# Refining an antibody Fv against an Acinetobacter I42 family protein

The target is a protease inhibitor I42 family protein from an unclassified Acinetobacter, or possibly one domain of it. The binder is an antibody Fv with heavy and light variable domains.

Target sequence: MTKKVILSLMSSVMILTGCQTSLLGQKKPQADFVYTNQQKCENPVQLKVGQTFRFNAAENVTTGYYWALTSFDDTLLKVEQSYVSDYAKPNMVGVGGTKSFIFTALKSGQTAIELHHGRGGSRYDSVSWQCKIQISDAIQ

Starting design: VH: QVQLVQSGAEVKKTGSSVKVSCKASGYTFTSYPIHWVRQAPGQALEWMGHFWVTLDLPKYNDKFKGRVTLTVDRSMSTAYMELSSLRSEDTAMYYCKTGTLDFDYWGQGTMVTVSS VL: DIVMTQSPDSLAVSLGERATINCKSSQSSQSSQGIDIIVTWYQQKPGQPPKLLIYWNSVRDSGVPDRFSGSGSGTDFTLTISSLQAEDVAVYYCQNVNSSRYTFGQGTKVEIK

Here is the predicted structure of the unmutated complex.
Amino acid sequence: MTKKVILSLMSSVMILTGCQTSLLGQKKPQADFVYTNQQKCENPVQLKVGQTFRFNAAENVTTGYYWALTSFDDTLLKVEQSYVSDYAKPNMVGVGGTKSFIFTALKSGQTAIELHHGRGGSRYDSVSWQCKIQISDAIQ
Amino acid sequence: QVQLVQSGAEVKKTGSSVKVSCKASGYTFTSYPIHWVRQAPGQALEWMGHFWVTLDLPKYNDKFKGRVTLTVDRSMSTAYMELSSLRSEDTAMYYCKTGTLDFDYWGQGTMVTVSS
Amino acid sequence: DIVMTQSPDSLAVSLGERATINCKSSQSSQSSQGIDIIVTWYQQKPGQPPKLLIYWNSVRDSGVPDRFSGSGSGTDFTLTISSLQAEDVAVYYCQNVNSSRYTFGQGTKVEIK
């Protein structure tokens, strides 16, 4: 009973907190919550001030498709982006990668983010990913 | 075909409030946010806020701080913008629009004139 | 907030000549560092709502004539009318559409010289 409870708590903590760089060494999961475009937002995602929320998605700009952050509240969230290529081969055509948006909660409140993956020139070529976010004070 | 039809022109006194409606048709109302944009005579366009209809959540331009309230009625496919404590400088054409990338349709505008 | 600054404020161009409108964004140092700016260009004629010309920096909306083109990246964006026509007399606005606040530029009035 005690070993099962300890293992379950450790698994929950590892899932909820994500991996720090000290735990991974090689990967870049630097967030308290990590989502991909294939996972539905819990709506809302519950953050405390200072916590981070990471969105990762496949992106291949040579196809003309890009992930765009089309809505967020910059009074409640700070955002950074990054891109990591899938390959180190400079001569390969059509190489894709992983696009990331990393949000840091700045202030308590309720807000949302909206991301689109789309190709210009067509209204029918975009797919949106939306998430409501509830931010509470860190001391609460 | 997508259409946004706004309520008619309003003449208001300073200190009062105005509520402009924007009825949407020709698309799924919850699929896109509704933005509100105003333009004083001879002036630039000014974004007032938007409503994430899917998430039932407004976002406001802080310039209007507490004076703007955005709401929707999903059963009527209608968005509302209410501006309170009206000042003469609030005299403007008020537009609603849909808003995401090339899904960009504007209402005809609602002239609001504020006089003392 | 991101501020969108257009130049020039007004522009007089002879029929058939090139008109060039610039739009420069500021960047938030705290909240949107490193976020790609997405710009939309609008045309507005007197008594009408704005009409979408260009979205996603460079993509013409359906039905917009080929003489309209958008370009730019980072913080510097340009709308070009390659051969000005009489019906192009209007005010042109850029707008940031992928950060908070959805800020418009102040507008550029284009006239026939």

Residues are numbered sequentially along each chain, not by an antibody convention. Every structure here is a model, and every verdict on binding comes from a calculation rather than an experiment.

In the starting design, heavy CDR-H2 lies against target Ser71, Asp73, Gln110 to Ala112 and Lys132, while CDR-H3 reaches target His116 and Arg123. Light CDR-L1 covers target Val79, Gln81 and Phe101, and CDR-L2 meets target Tyr66, Ala68 and Gly120. Light CDR-L3 follows the target from Thr70 to Asp74, where a strand runs into a loop.

Each mutant is made from, and compared with, the best design so far, called the reference. At first this is the starting design.

## 1. Light p.Arg101Lys

Light Arg101, in CDR-L3, forms a salt bridge with target Asp74. Replacing it with lysine is predicted to be neutral, and the reference stays.

Lysine keeps the positive charge but finds no lasting partner. Heavy Lys59 also trades its salt bridge with target Asp73 for a hydrogen bond to the backbone of target Phe72. These charge pairs may be worth little, or the new contacts may offset their loss.

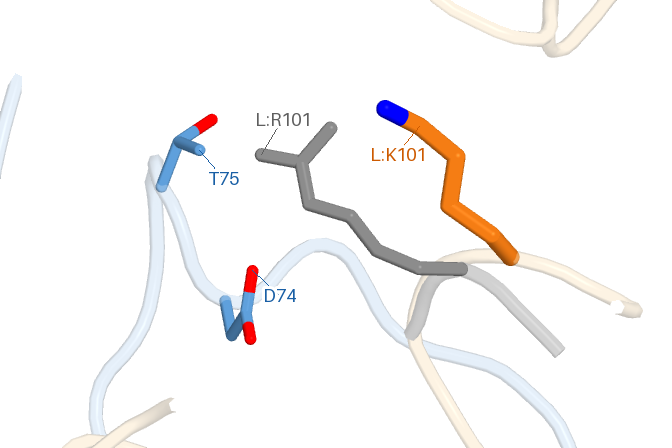
Light p.Arg101Lys beside target Asp74 and Thr75, with the old side chain in gray, the new one in orange and target residues in blue. Here and below, any dashes link polar atoms that lie close in one sampled model; the description keeps to bonds found in a majority of the models.

## 2. Heavy p.Pro33Asn

Heavy Pro33, in CDR-H1, has no consistent contact with the target. With asparagine here, predicted affinity is higher, and this mutant becomes the reference.

Asn33 hydrogen-bonds to Glu114 on a target strand. Proline cannot donate a hydrogen bond, whereas an amide is a natural partner for a carboxylate, which probably explains the gain. Other contacts shift too: heavy Lys59 and light Ser100 now touch target Phe72.

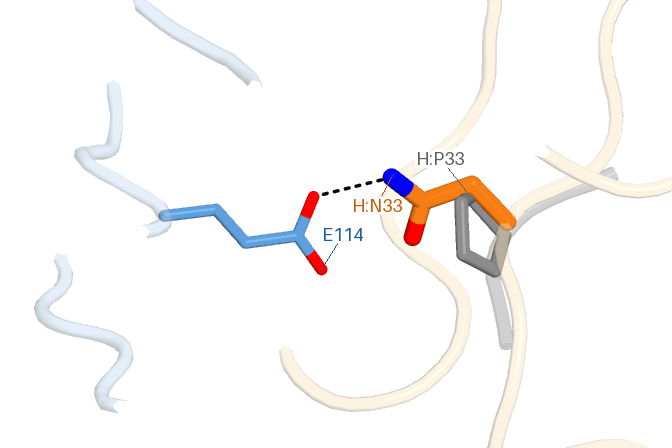
Heavy p.Pro33Asn with target Glu114.

## 3. Light p.Ser99Gly

In the reference, light Ser99 of CDR-L3 rests against target Leu69 and Phe72 and shares a main-chain hydrogen bond with the latter. The change to glycine is favored by the calculation and is carried forward alongside heavy Asn33.

Gly99 makes backbone-to-backbone hydrogen bonds with target Leu69, Thr70 and Phe72. Having no side chain, glycine can approach closely and adopt unusual backbone angles, which likely lets the loop settle against the strand. Nearby, light Ser100 gains a bond to the target Phe72 backbone, and heavy Lys59 replaces heavy Trp52 as a hydrogen-bond partner of target Ser71.

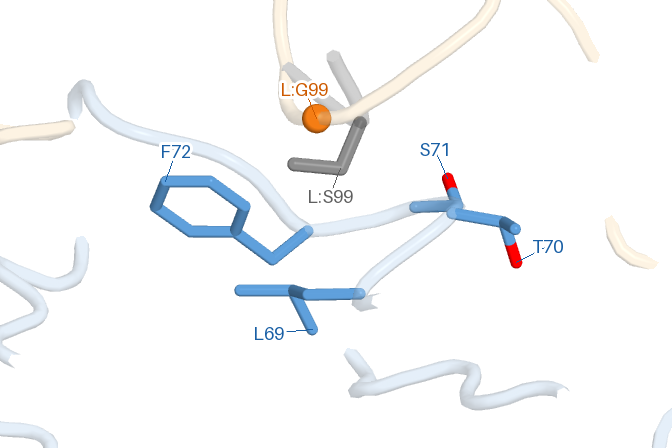
Light p.Ser99Gly with target Leu69, Thr70, Ser71 and Phe72.

## 4. Light p.Tyr55Arg

Light Tyr55, a framework residue, only grazes target Ser122 and Arg123. Arginine is computed to make no appreciable difference and is not kept.

The new side chain likewise just brushes the target loop from Gly121 to Arg123. Such loose contact may explain why even an added positive charge near a target arginine is tolerated.

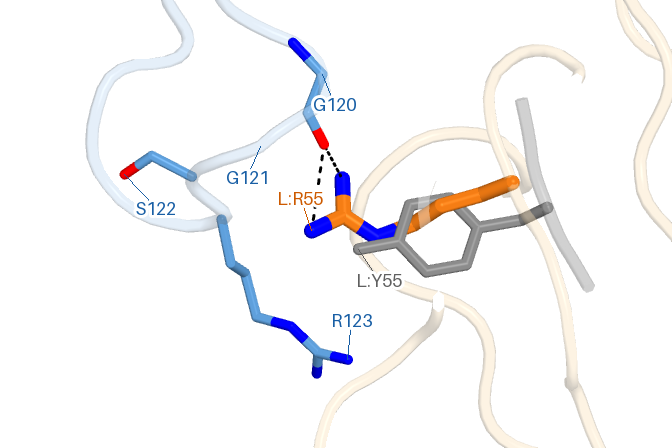
Light p.Tyr55Arg with target Gly120, Gly121, Ser122 and Arg123.

## 5. Light p.Val97Thr

Light Val97, in CDR-L3, is marginally in contact with target Thr70. The threonine mutant is level with the reference by the score, so valine stays.

Threonine has nearly the same shape, with a hydroxyl replacing a methyl. It remains at the fringe of target Thr70 and forms no hydrogen bond to the target, so the added polarity apparently goes unused.

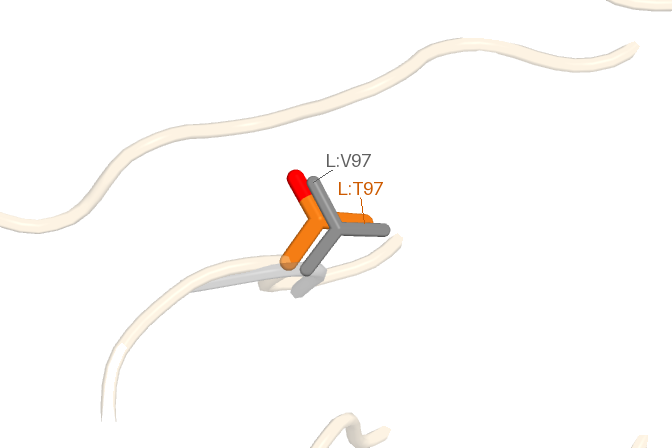
Light p.Val97Thr, with no target residue near enough to be drawn.

## 6. Light p.Tyr102Ile

Light Tyr102, in CDR-L3, hydrogen-bonds to the backbone of target Thr70 and to target Ser71. Substituting isoleucine is predicted to be deleterious, and the reference is retained.

Ile102 makes no persistent contact, and heavy Lys59 also loses its bond to target Ser71. A shorter, purely hydrocarbon side chain probably lacks both the reach and the polar tip that this part of the strand needs.

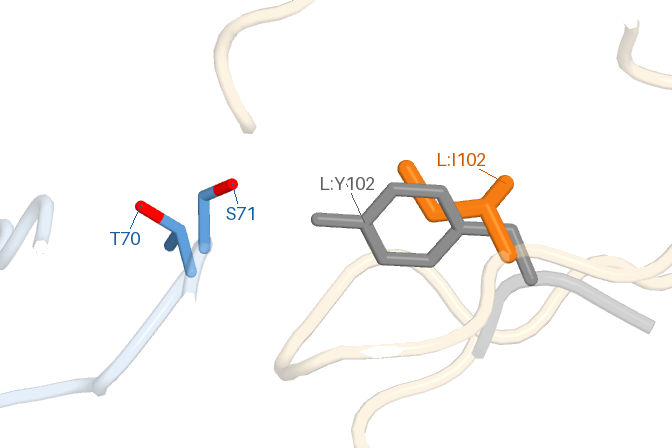
Light p.Tyr102Ile with target Thr70 and Ser71.

## 7. Light p.Ser31Trp

Light Ser31, in CDR-L1, touches target Asp74 and pairs its backbone with that of target Val79. Tryptophan leaves predicted affinity about the same and is not adopted.

Trp31 keeps neither interaction and gains no stable substitute. The loop seems able to accommodate the bulky ring without using it, suggesting that the serine's contacts are dispensable.

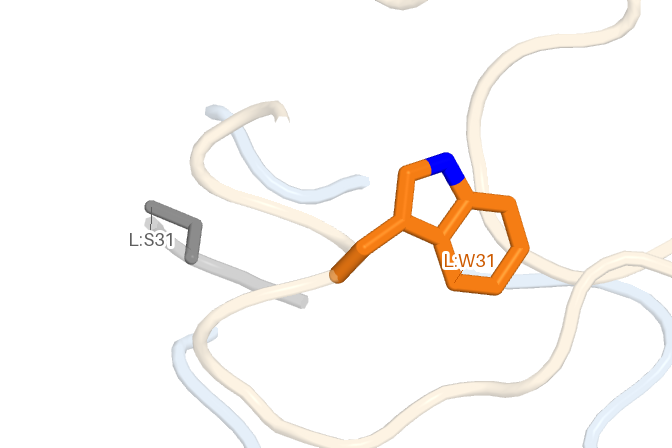
Light p.Ser31Trp, with the old binder overlaid on the new pose and no target residue close enough to be drawn.

## 8. Light p.Trp56Met

Light Trp56, in CDR-L2, hydrogen-bonds to target Tyr66 and lies against both that residue and target Gly120. Methionine is disfavored by the calculation, so tryptophan remains.

Met56 still touches target Tyr66 and now reaches target Tyr124, but the hydrogen bond and the Gly120 contact are gone. The indole offers a broad, rigid face and an NH donor, and a flexible thioether probably replaces neither well.

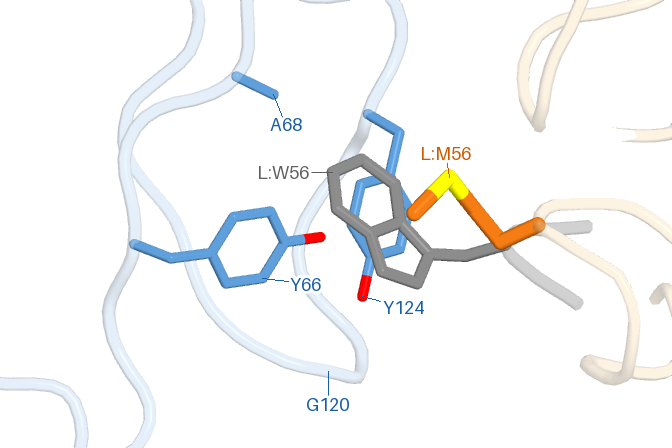
Light p.Trp56Met with target Tyr66, Ala68, Gly120 and Tyr124.

## 9. Light p.Ser100Gln

Light Ser100, in CDR-L3, nestles against target Phe72 and Asp74, hydrogen-bonding to both backbones and to the aspartate side chain. The glutamine mutant is inferior by the score and is set aside.

Gln100 touches the same residues but makes none of those bonds. Polarity alone seems insufficient: serine holds its hydroxyl close to the main chain, while glutamine probably overshoots the partners in this loop.

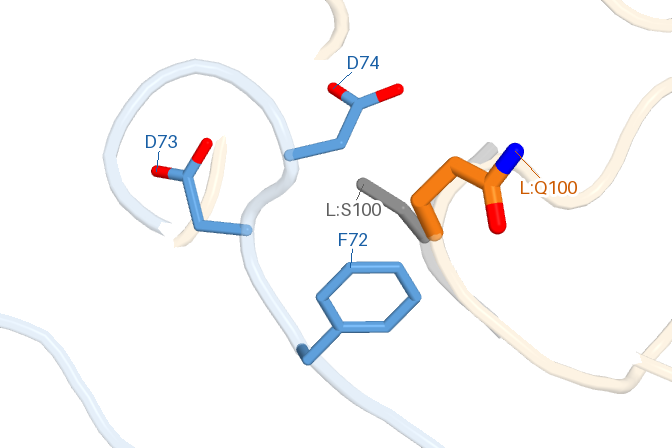
Light p.Ser100Gln with target Phe72, Asp73 and Asp74.

## 10. Heavy p.His50Ser

Heavy His50, in CDR-H2, hydrogen-bonds to target Ser71. The calculation is indifferent to a serine here, and the reference is unchanged.

Ser50 no longer engages the target. However, heavy Trp52 picks up a hydrogen bond to target Ser71 and settles against target Phe72 and Glu114, so a neighbor may be compensating for the loss.

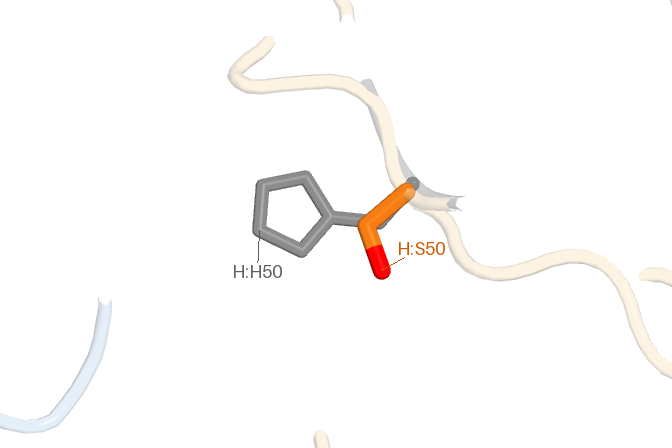
Heavy p.His50Ser, with the old binder overlaid on the new pose and no target residue near enough to be shown.

## 11. Heavy p.Leu101Ala

Heavy Leu101, in CDR-H3, has no regular target partner in the reference. Trimming it to alanine is computed to be neutral, and leucine is kept.

Ala101 touches target Tyr124, and the backbones of heavy Ala101 and Thr100 hydrogen-bond to target Asp125. The contacts do not explain why these additions bring no predicted gain.

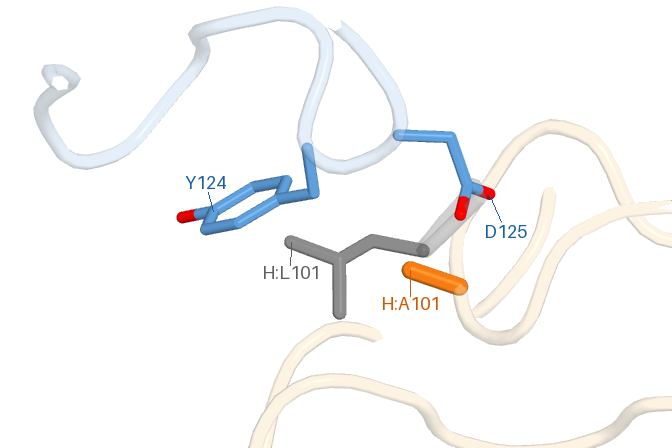
Heavy p.Leu101Ala with target Tyr124 and Asp125.

## 12. Light p.Ser32Pro

Light Ser32, in CDR-L1, skims target Phe72, Asp74 and Val79. Predicted affinity is essentially unchanged with proline, which is not carried forward.

Pro32 retains only a faint contact with target Val79, and light Ser31 loses its backbone bond to that residue. Proline may reshape the loop locally, but as in mutant 7, that bond appears expendable.

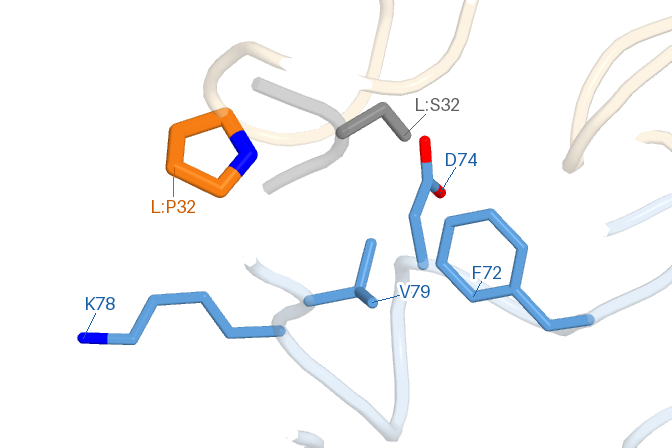
Light p.Ser32Pro with target Phe72, Asp74, Lys78 and Val79.

## 13. Light p.Arg101Lys

The mutation from mutant 1 is now made in the reference carrying heavy Asn33 and light Gly99, where light Arg101 leans on target Asp74 and forms a salt bridge with it. Lysine is again predicted to be neutral, so arginine stays.

This time Lys101 preserves the salt bridge. Since the outcome is similar whether the bridge survives or not, it is probably a minor contributor.

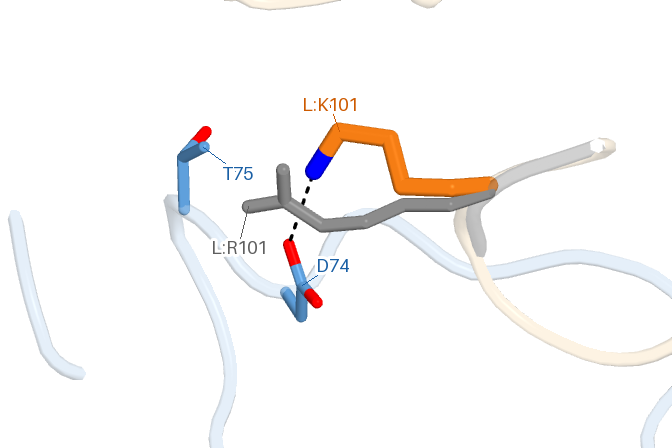
Light p.Arg101Lys with target Asp74 and Thr75.

## 14. Light p.Tyr102Ser

Light Tyr102, hydrogen-bonded to the target Thr70 backbone and to target Ser71, is here replaced by serine. The mutation is computed to be strongly unfavorable, and the reference stands.

Ser102 holds no contact with the target, and heavy Lys59 again lets go of target Ser71. Serine has a hydroxyl but presumably cannot deliver it far enough. Its larger penalty compared with isoleucine suggests that tyrosine's bulk matters too, perhaps by supporting the surrounding loops.

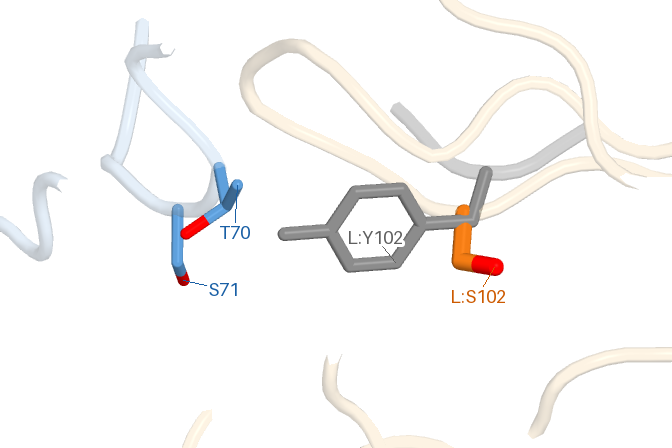
Light p.Tyr102Ser with target Thr70 and Ser71.

## The resulting design

The best design is mutant 3, which combines heavy p.Pro33Asn and light p.Ser99Gly. It is far superior to the starting design by the score, and its interface is predicted with confidence.

Final design: VH: QVQLVQSGAEVKKTGSSVKVSCKASGYTFTSYNIHWVRQAPGQALEWMGHFWVTLDLPKYNDKFKGRVTLTVDRSMSTAYMELSSLRSEDTAMYYCKTGTLDFDYWGQGTMVTVSS VL: DIVMTQSPDSLAVSLGERATINCKSSQSSQSSQGIDIIVTWYQQKPGQPPKLLIYWNSVRDSGVPDRFSGSGSGTDFTLTISSLQAEDVAVYYCQNVNGSRYTFGQGTKVEIK

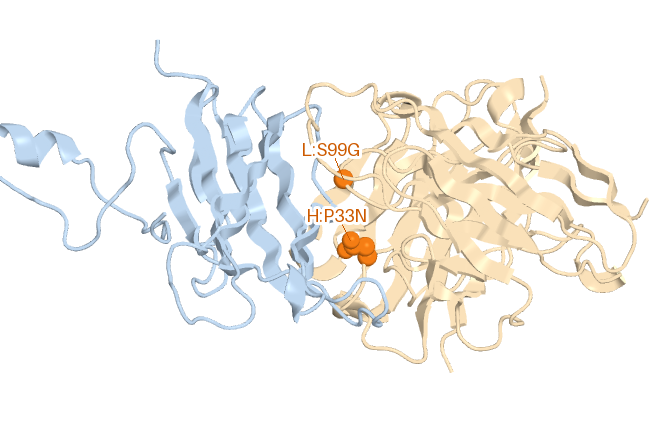
The whole final complex, with the target in pale blue, the binder in pale orange and the side chains that differ from the start as orange spheres.

## What this target wants from a binder

The predictions favor close hydrogen bonding along target Leu69 to Asp74, carried largely by light CDR-L3. They favor glycine at light 99 for backbone pairing, a short hydroxyl side chain at light 100, and tyrosine at light 102 for its reach, bulk and polar tip. Beyond that stretch, they favor asparagine at heavy 33 facing target Glu114 and tryptophan at light 56 against target Tyr66.

Light Ile35, against target Leu69, Val79, Gln81 and Phe101, and heavy Trp52, Leu55 and Leu57 supply further packing in the model, though none was mutated. The substitutions tried at light 31, 32, 55, 97 and 101 and at heavy 50 and 101 are tolerated without predicted benefit.

The calculations argue against lengthening light Ser100 to glutamine, exchanging light Trp56 for methionine and, above all, shrinking light Tyr102.